The target is a TIGR03618 family F420-dependent PPOX class oxidoreductase from Actinomycetes.

Target sequence: MSVEFTAAVASILDAPEFATLATLQPDGQPQLSVVWLARDGDDLLMSTVKGRQKHRNLGRDPRATVLVYPKANPYSYVEVRGTVTMTEEGGRELIDRLNLQYTGGDRYTMDDGSDNVRVVIRLTPSKVIAL

Starting minibinder: SLSKKERKKIHSKLKALIKEFGSEAGASDKFVANLERDVDGFKDELVIALLAEAERLKKKGASKKELADFLNHVEESAP

Predicted starting complex, target first:
Amino acid sequence: MSVEFTAAVASILDAPEFATLATLQPDGQPQLSVVWLARDGDDLLMSTVKGRQKHRNLGRDPRATVLVYPKANPYSYVEVRGTVTMTEEGGRELIDRLNLQYTGGDRYTMDDGSDNVRVVIRLTPSKVIAL
Amino acid sequence: SLSKKERKKIHSKLKALIKEFGSEAGASDKFVANLERDVDGFKDELVIALLAEAERLKKKGASKKELADFLNHVEESAP
């Protein structure tokens, strides 16, 4: 049983708006970070690097919440709650896709020369709250 | 927007503090090197804000935990 996005919600999710990702610290405290967001049907995709705080948090507790809104009208915000799976497969492709969407560049170059391992965060929604 | 020279200076200052904080907090050389690389891609406004916070932490003699928290914030600021 999957949660579906309305056209209005999908439009906000598909725009290059900065999203906030909430993950849970070991003590239950929400940890927030700004992320680039893409949609895959009814799932949300975000990129991280193996070992970052959000990667460690989601590995321990897969519950996550995403908040995003048009900068021009923040009252049209969308909150998506769900659970995350993570995979290294497709990680380079995803960060390149996100880079194109948010910056217009065809390749994300800030990992060049690093040992960074890109990880795909796939959020499967359990609840969508929007106007 | 900063001149090329000013941008290079503030990036260099932030990287130096990141390296110093990494040593004091016991962070690995690899982790610190990755953060220094990330700084090269940061917008001027972010570098200015991070540098101001790094300088504040150094001036107050911040704890190892506070320094580690700052380094994690730098890490989370990258895409």

All structures and binding effects here come from computation, not from experiment.

## Mutant 1: E76S

E76S leaves the binder's predicted hold on the target as it is in the baseline, the best design so far, which here is the starting sequence. In the binder's fourth helix, E76 forms a salt bridge with target K54, hydrogen bonds to the backbone of Q53 and K54, and rests against Q53. The short, neutral serine gives these up and hydrogen bonds to target Q31, apparently an even trade. The baseline keeps E76.

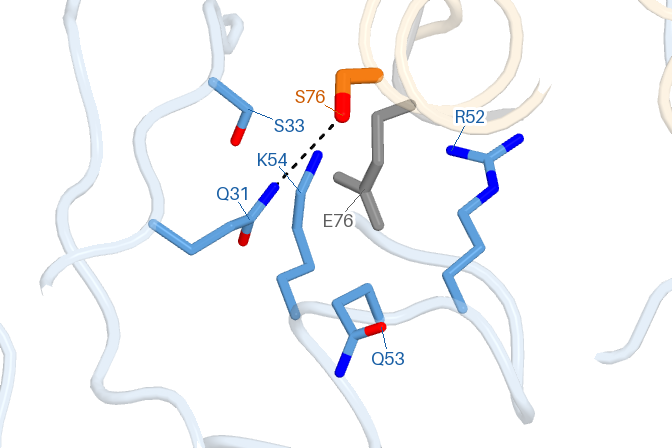
E76S near target Q31, Q53 and K54, with the old side chain in gray, the new one in orange and target residues in blue. Here and below, any dashes link polar atoms that lie close in one sampled model; the text follows the consensus of the predictions, so the two can differ.

## Mutant 2: K30P + A78I + P79Q

With K30P + A78I + P79Q in place, predicted binding is about the same as for the baseline. Proline in helix 2 gives up K30's salt bridge with target D115. In the binder's tail, I78 keeps the backbone hydrogen bond to target R52. Q79 retains proline's contacts with target W36, Y108, R52 and R118, and adds hydrogen bonds to Y108 and the W36 backbone. Gains and losses may cancel, and nothing is carried forward.

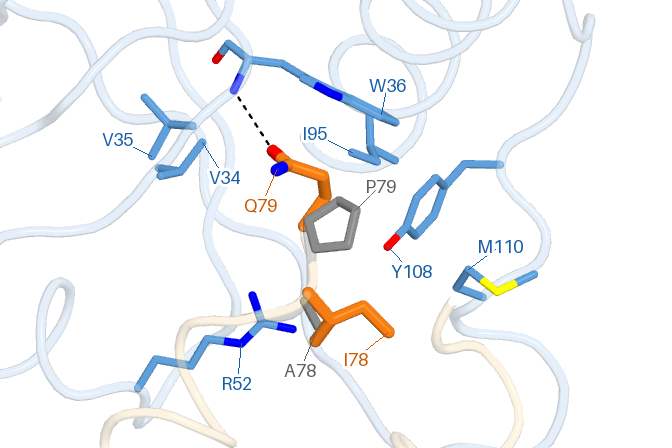
P79Q and A78I beside target W36, R52 and Y108.

## Mutant 3: E75P + A78L + P79G

The computed verdict on E75P + A78L + P79G is a badly impaired binder. The mutant has no reliable placement on the target. In the baseline, E75 in helix 4 lies against target R52, while P79 sits against the aromatic W36 and Y108. Proline could distort the helix and glycine removes the tail's ring, but neither effect is isolated.

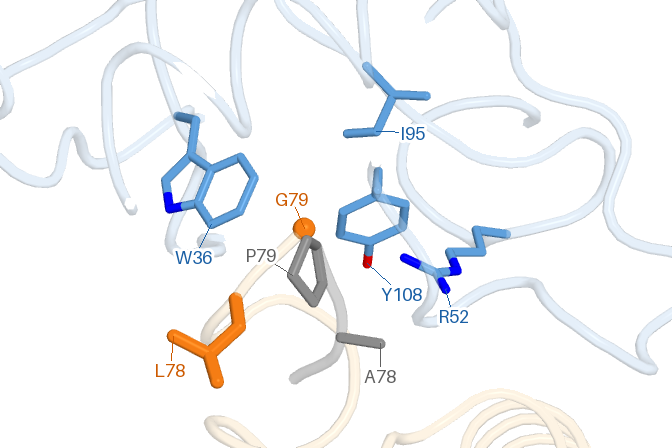
P79G and A78L near target W36, R52 and Y108.

## Mutant 4: K30R

K30R leaves the modelled grip essentially unchanged. Arginine, like lysine, lies against target D115 and forms a salt bridge with it. Either long, positive side chain seems to suit this acidic loop residue, and K30 stays.

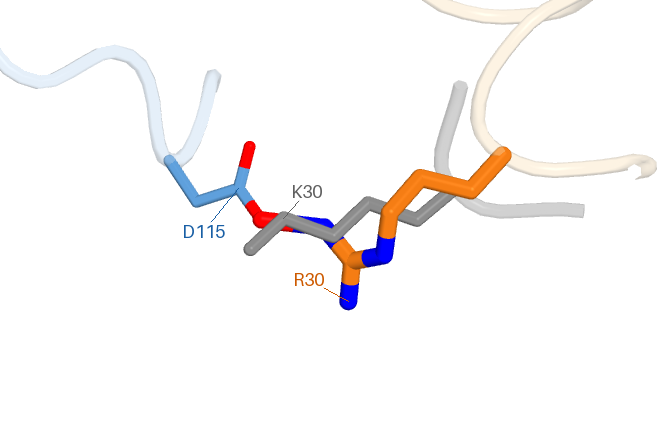
K30R next to target D115.

## Mutant 5: E75I

With E75I in place, predicted binding is weaker than for the baseline, and the binding geometry becomes uncertain. Glutamate's contact with target R52 is packing, with no salt bridge assigned. Still, a flexible, negative side chain plausibly suits an arginine neighbor better than a branched hydrocarbon does. This lone substitution shows that position 75 matters.

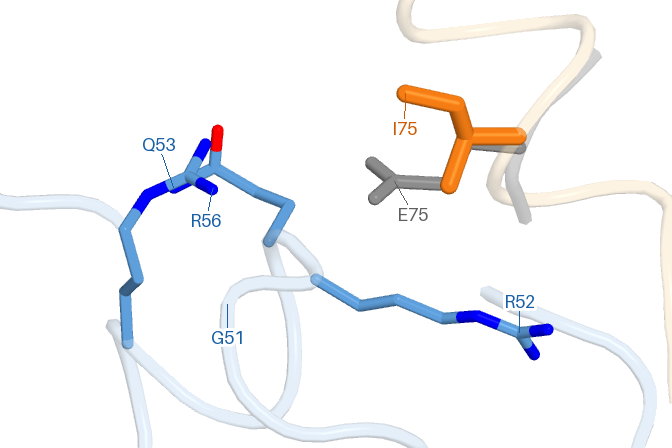
E75I near target R52, Q53 and R56.

## Mutant 6: G41R + E75R + E76Q

G41R + E75R + E76Q comes out as a much poorer binder in the prediction, with no dependable bound structure. G41, in helix 2, only grazes target M110 in the baseline. The other substitutions strip helix 4 of the acids facing target R52 and K54 and put a positive charge in place of one. Repulsion is a reasonable suspect, though G41R may contribute.

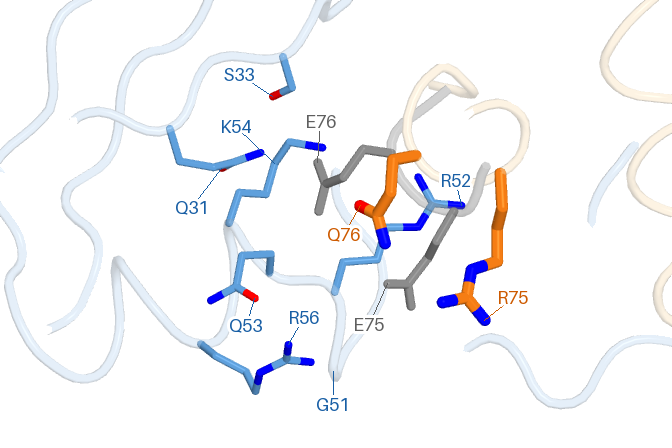
E76Q and E75R facing target R52, Q53 and K54.

## Mutant 7: R37A

R37A leaves the predicted hold about where it was. Shortening this helix 2 side chain removes its contact with target S114, while binder E76 picks up a contact with target S33. The S114 contact looks dispensable here, but with nothing gained overall, R37 stays.

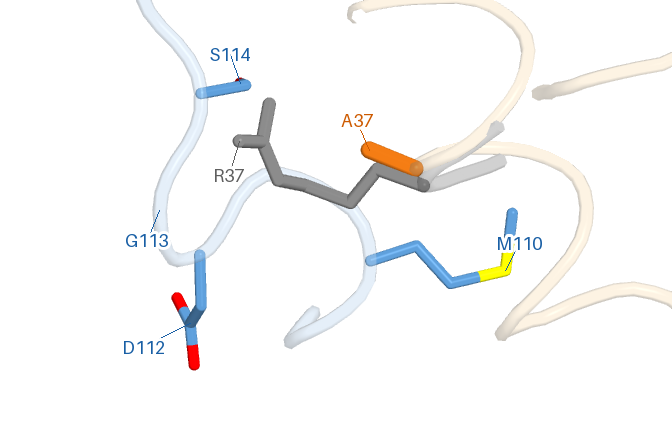
R37A beside target M110, G113 and S114.

## Mutant 8: E75L + E76Q + P79W

With E75L + E76Q + P79W in place, computed binding is far weaker than for the baseline. No convincing complex emerges. The acids by target R52 and K54 both become neutral, and a bulky tryptophan replaces the compact proline against W36 and Y108. Lost charge pairing, crowding or both could be responsible.

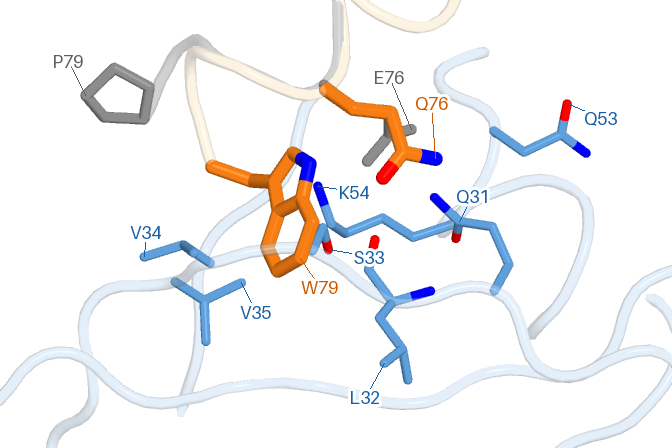
P79W and E76Q, laid onto the baseline pose, near target S33, V35, Q53 and K54.

## Mutant 9: K30Y + E75L + E76K

The predicted verdict on K30Y + E75L + E76K is a severely impaired binder, whose position on the target is unresolved. Tyrosine cannot form K30's salt bridge with target D115, leucine takes away the acid beside R52, and lysine puts like charge near K54. Since mutant 2 tolerates losing K30, the helix 4 changes are the likelier cause.

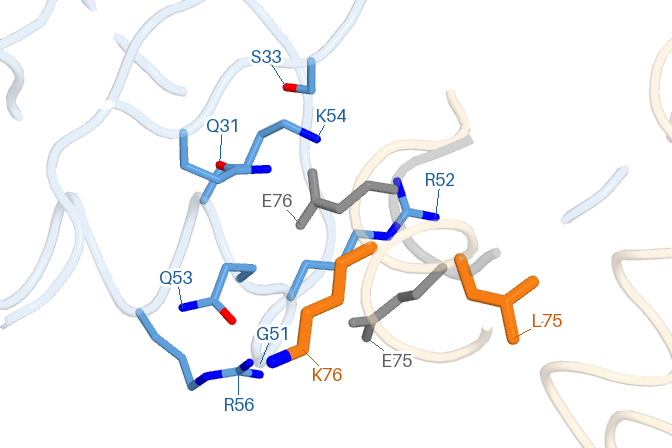
E76K and E75L, superimposed on the baseline pose, by target R52, Q53 and K54.

## Mutant 10: D38N + E75S + E76R

D38N + E75S + E76R loosens the predicted hold and leaves the docking in doubt. D38, in helix 2, only brushes target R52 in the baseline, whereas E75 and E76 press against the stretch from R52 to K54. All three substitutions remove negative charge near this basic patch, which probably makes a poorer electrostatic match. The starting design remains the baseline.

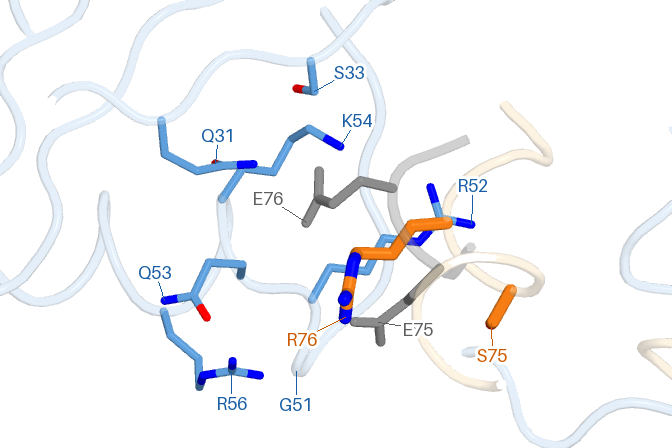
E76R and E75S near target R52, K54 and R56.

## Mutant 11: E76D

With E76D in place, predicted binding is stronger than for the baseline. Aspartate, one carbon shorter, keeps the salt bridge with target K54. It trades the Q53 packing and the backbone hydrogen bonds for a hydrogen bond to Q31 and packing against S33, both on a target strand. It seems to combine serine's Q31 bond with glutamate's charge. E76D joins the baseline.

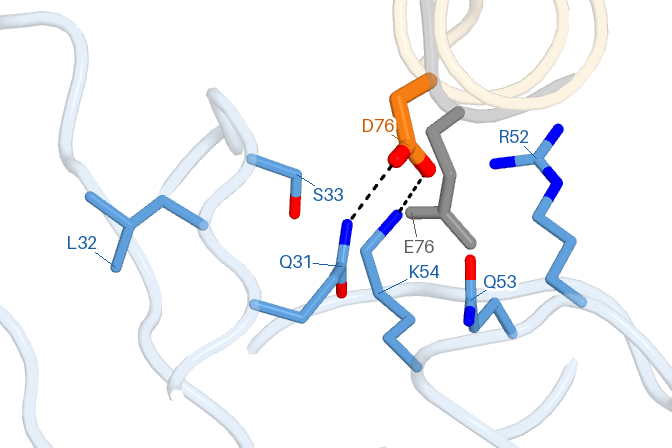
E76D among target Q31, S33 and K54.

## Mutant 12: N72G + D76Y + P79K

N72G + D76Y + P79K is computed to be a far poorer binder, with no trustworthy pose. N72 has only a glancing contact with target Q53, but glycine could destabilize helix 4. Tyrosine replaces the small acid paired with target K54, and lysine brings positive charge to a tail that binds R52 and R118. Any of these could hurt.

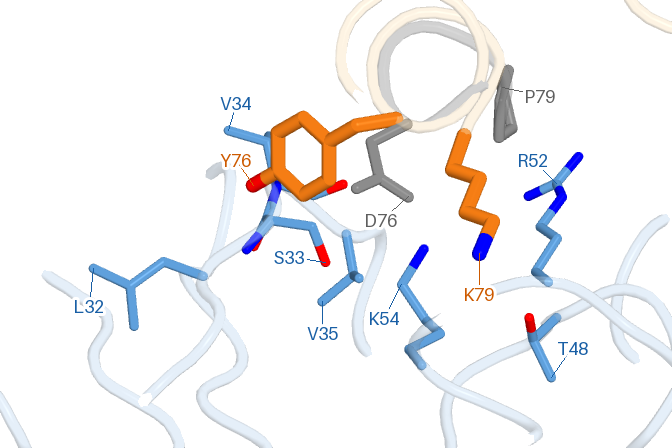
D76Y and P79K, laid onto the baseline pose, near target S33, V35, R52 and K54.

## Mutant 13: A25P

A25P makes no real difference to the modelled hold. Neither alanine nor proline at this helix 1 position makes a lasting contact with the target, which fits the outcome. A25 stays.

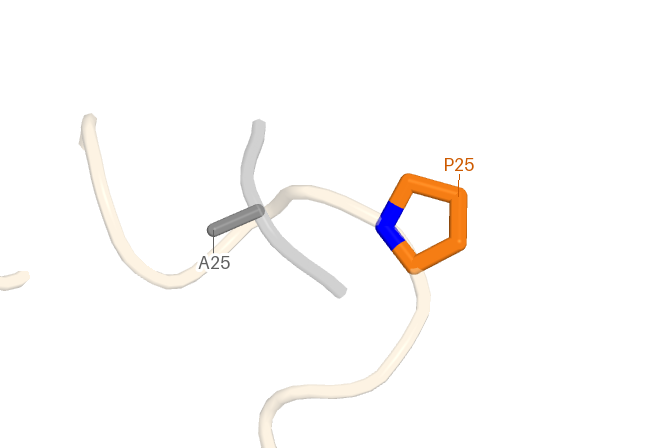
A25P, with the old binder laid onto the new pose and no target residue close enough to draw.

## Mutant 14: S23K + D38L + E45K

With S23K + D38L + E45K in place, predicted binding is far stronger than for the baseline. Positions 23 and 45, in helices 1 and 3, have no stable target contact before or after, and L38 merely skims target M110, as D38 does in the baseline.

The new contacts appear elsewhere. Binder R37 hydrogen bonds to the M110 backbone, N72 settles against target Q53, and the P79 backbone hydrogen bonds to target Y108. The substitutions may adjust how the helices sit, but their own contacts do not explain the gain, and none can be credited alone. All three enter the baseline.

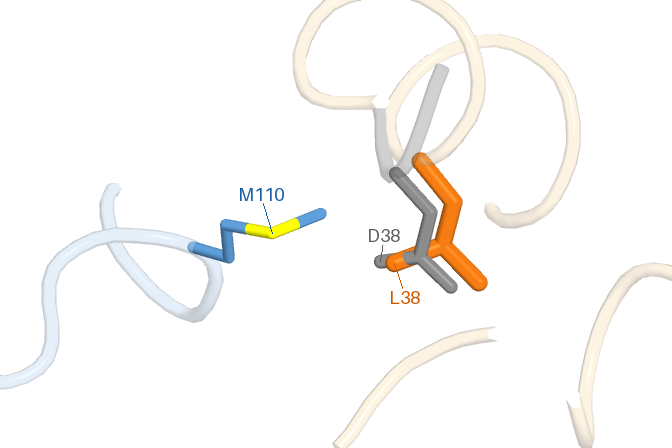
D38L beside target M110.

## Mutant 15: L38F + E75K + D76L

The computed verdict on L38F + E75K + D76L is a heavily impaired binder that finds no clear binding mode. Phenylalanine adds bulk near target M110, lysine reverses the charge beside R52, and leucine can reproduce neither D76's bond to Q31 nor its salt bridge with K54. The result resembles earlier mutants lacking both acids, although L38F is not tested separately.

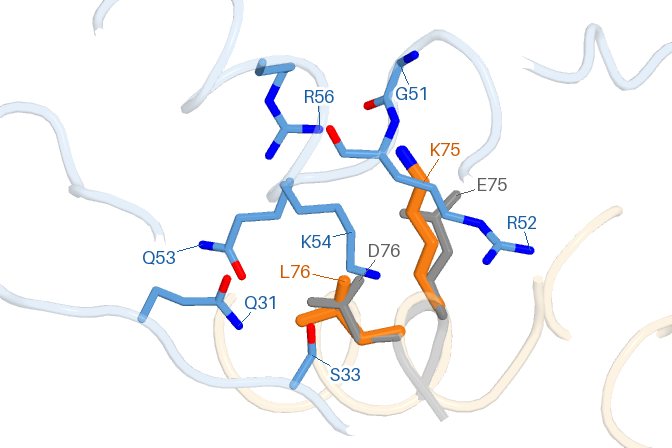
D76L and E75K, placed on the baseline pose, near target Q31, R52 and K54.

## Mutant 16: L38K + A78G + P79H

L38K + A78G + P79H leaves the predicted hold much looser, and the complex is poorly defined. Lysine puts a charge near the nonpolar target M110. In the tail, glycine and histidine replace residues whose backbones bond to target R52, Y108 and R118. A floppier tail might hold those bonds less well, though the effects cannot be separated.

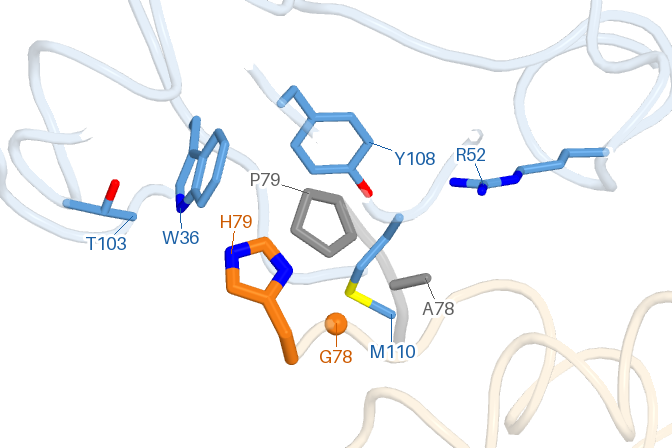
P79H and A78G, overlaid on the baseline pose, near target W36, R52 and Y108.

## Mutant 17: K4E + K13E + G41K

With K4E + K13E + G41K in place, computed binding is stronger than for the baseline. Positions 4 and 13, in helix 1, make no persistent target contact either way. K41 packs against target M110, which glycine hardly reaches, and binder R37 gains a contact with target G113. Lysine's long hydrocarbon stem suits a methionine neighbor, but the charge reversals in helix 1 may also contribute. All three are carried forward.

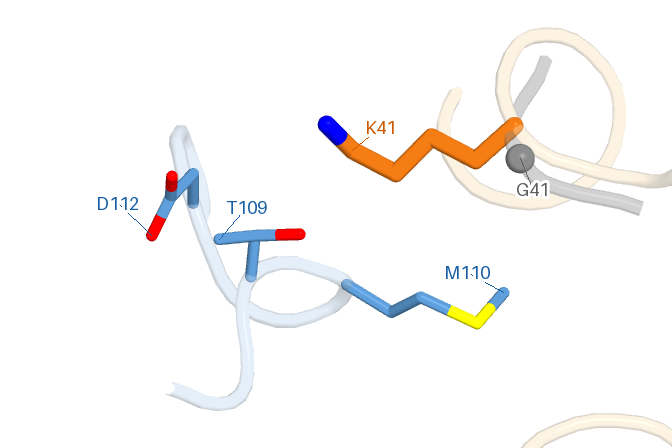
G41K alongside target T109, M110 and D112.

## Mutant 18: E36F + N72D + D76E

E36F + N72D + D76E yields a poorer binder in the prediction. Position 36, in helix 2, stays off the target. D72 keeps the Q53 contact and adds a salt bridge with target R56, while binder K41 gains hydrogen bonds to the backbone of target T109, M110 and D112. E76 keeps the K54 salt bridge but leaves Q31 and S33 for the Q53 and K54 backbone. That reverses mutant 11's gain and may account for the decline, though it is not isolated here. The added contacts do not rescue the mutant.

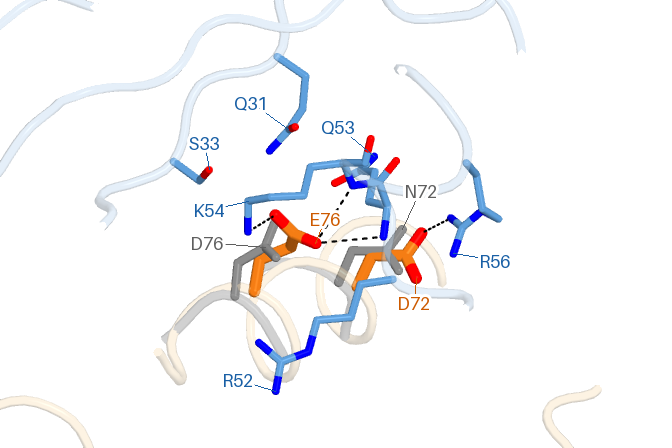
D76E and N72D near target Q31, Q53, K54 and R56.

## Mutant 19: P79Q

P79Q leaves the predicted hold far looser than the baseline's. Glutamine keeps the packing against target W36 and Y108 and the backbone bonds to R52, Y108 and R118. It even adds packing against V35 and hydrogen bonds to the V34 and W36 backbone, so the contacts do not explain the drop. The same substitution is tolerated in mutant 2, alongside K30P and A78I on the starting design, which suggests that its cost depends on the surrounding sequence. P79 stays.

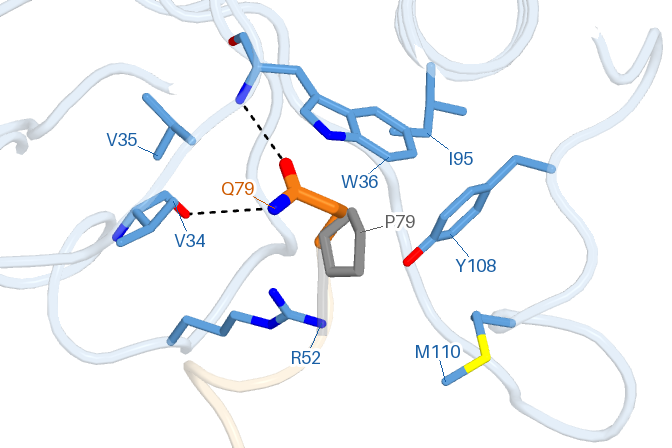
P79Q among target V34, V35, W36 and Y108.

## What the target wants

The best design is mutant 17, which carries K4E + K13E + S23K + D38L + G41K + E45K + E76D and is predicted to bind far better than the start, with a confidently modelled interface.

Final sequence: SLSEKERKKIHSELKALIKEFGKEAGASDKFVANLERLVDKFKDKLVIALLAEAERLKKKGASKKELADFLNHVEDSAP

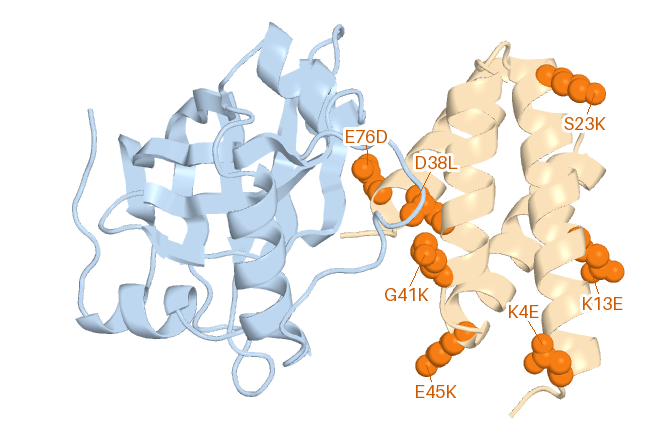
The final complex, with the target in pale blue, the binder in pale orange and side chains that differ from the start as orange spheres.

The predictions favor an acidic helix 4 against the target's basic R52 and K54. Keep glutamate at binder position 75, since every mutant replacing it fares worse. At 76, the short aspartate does best, reaching target Q31 and S33 while pairing with K54. Nearby, binder N72 rests on target Q53.

In the tail, the backbone of A78 and P79 bonds to target R52, with P79 also bonding to Y108 and R118. Proline is the safest choice against W36 and Y108, as no mutant replacing it improves.

A second patch centers on target M110. Binder K41 and F42 supply nonpolar surface against it, L38 sits at its edge, and R37 bonds to its backbone while touching G113 and S114. Lysine or arginine at binder position 30 pairs with target D115, although that bridge appears less critical.

The predictions argue against positive or greasy side chains at 75 and 76, and against choosing a substitution just because it adds contacts. Positions away from the interface also deserve attention, since the largest predicted gain comes from substitutions that scarcely meet the target.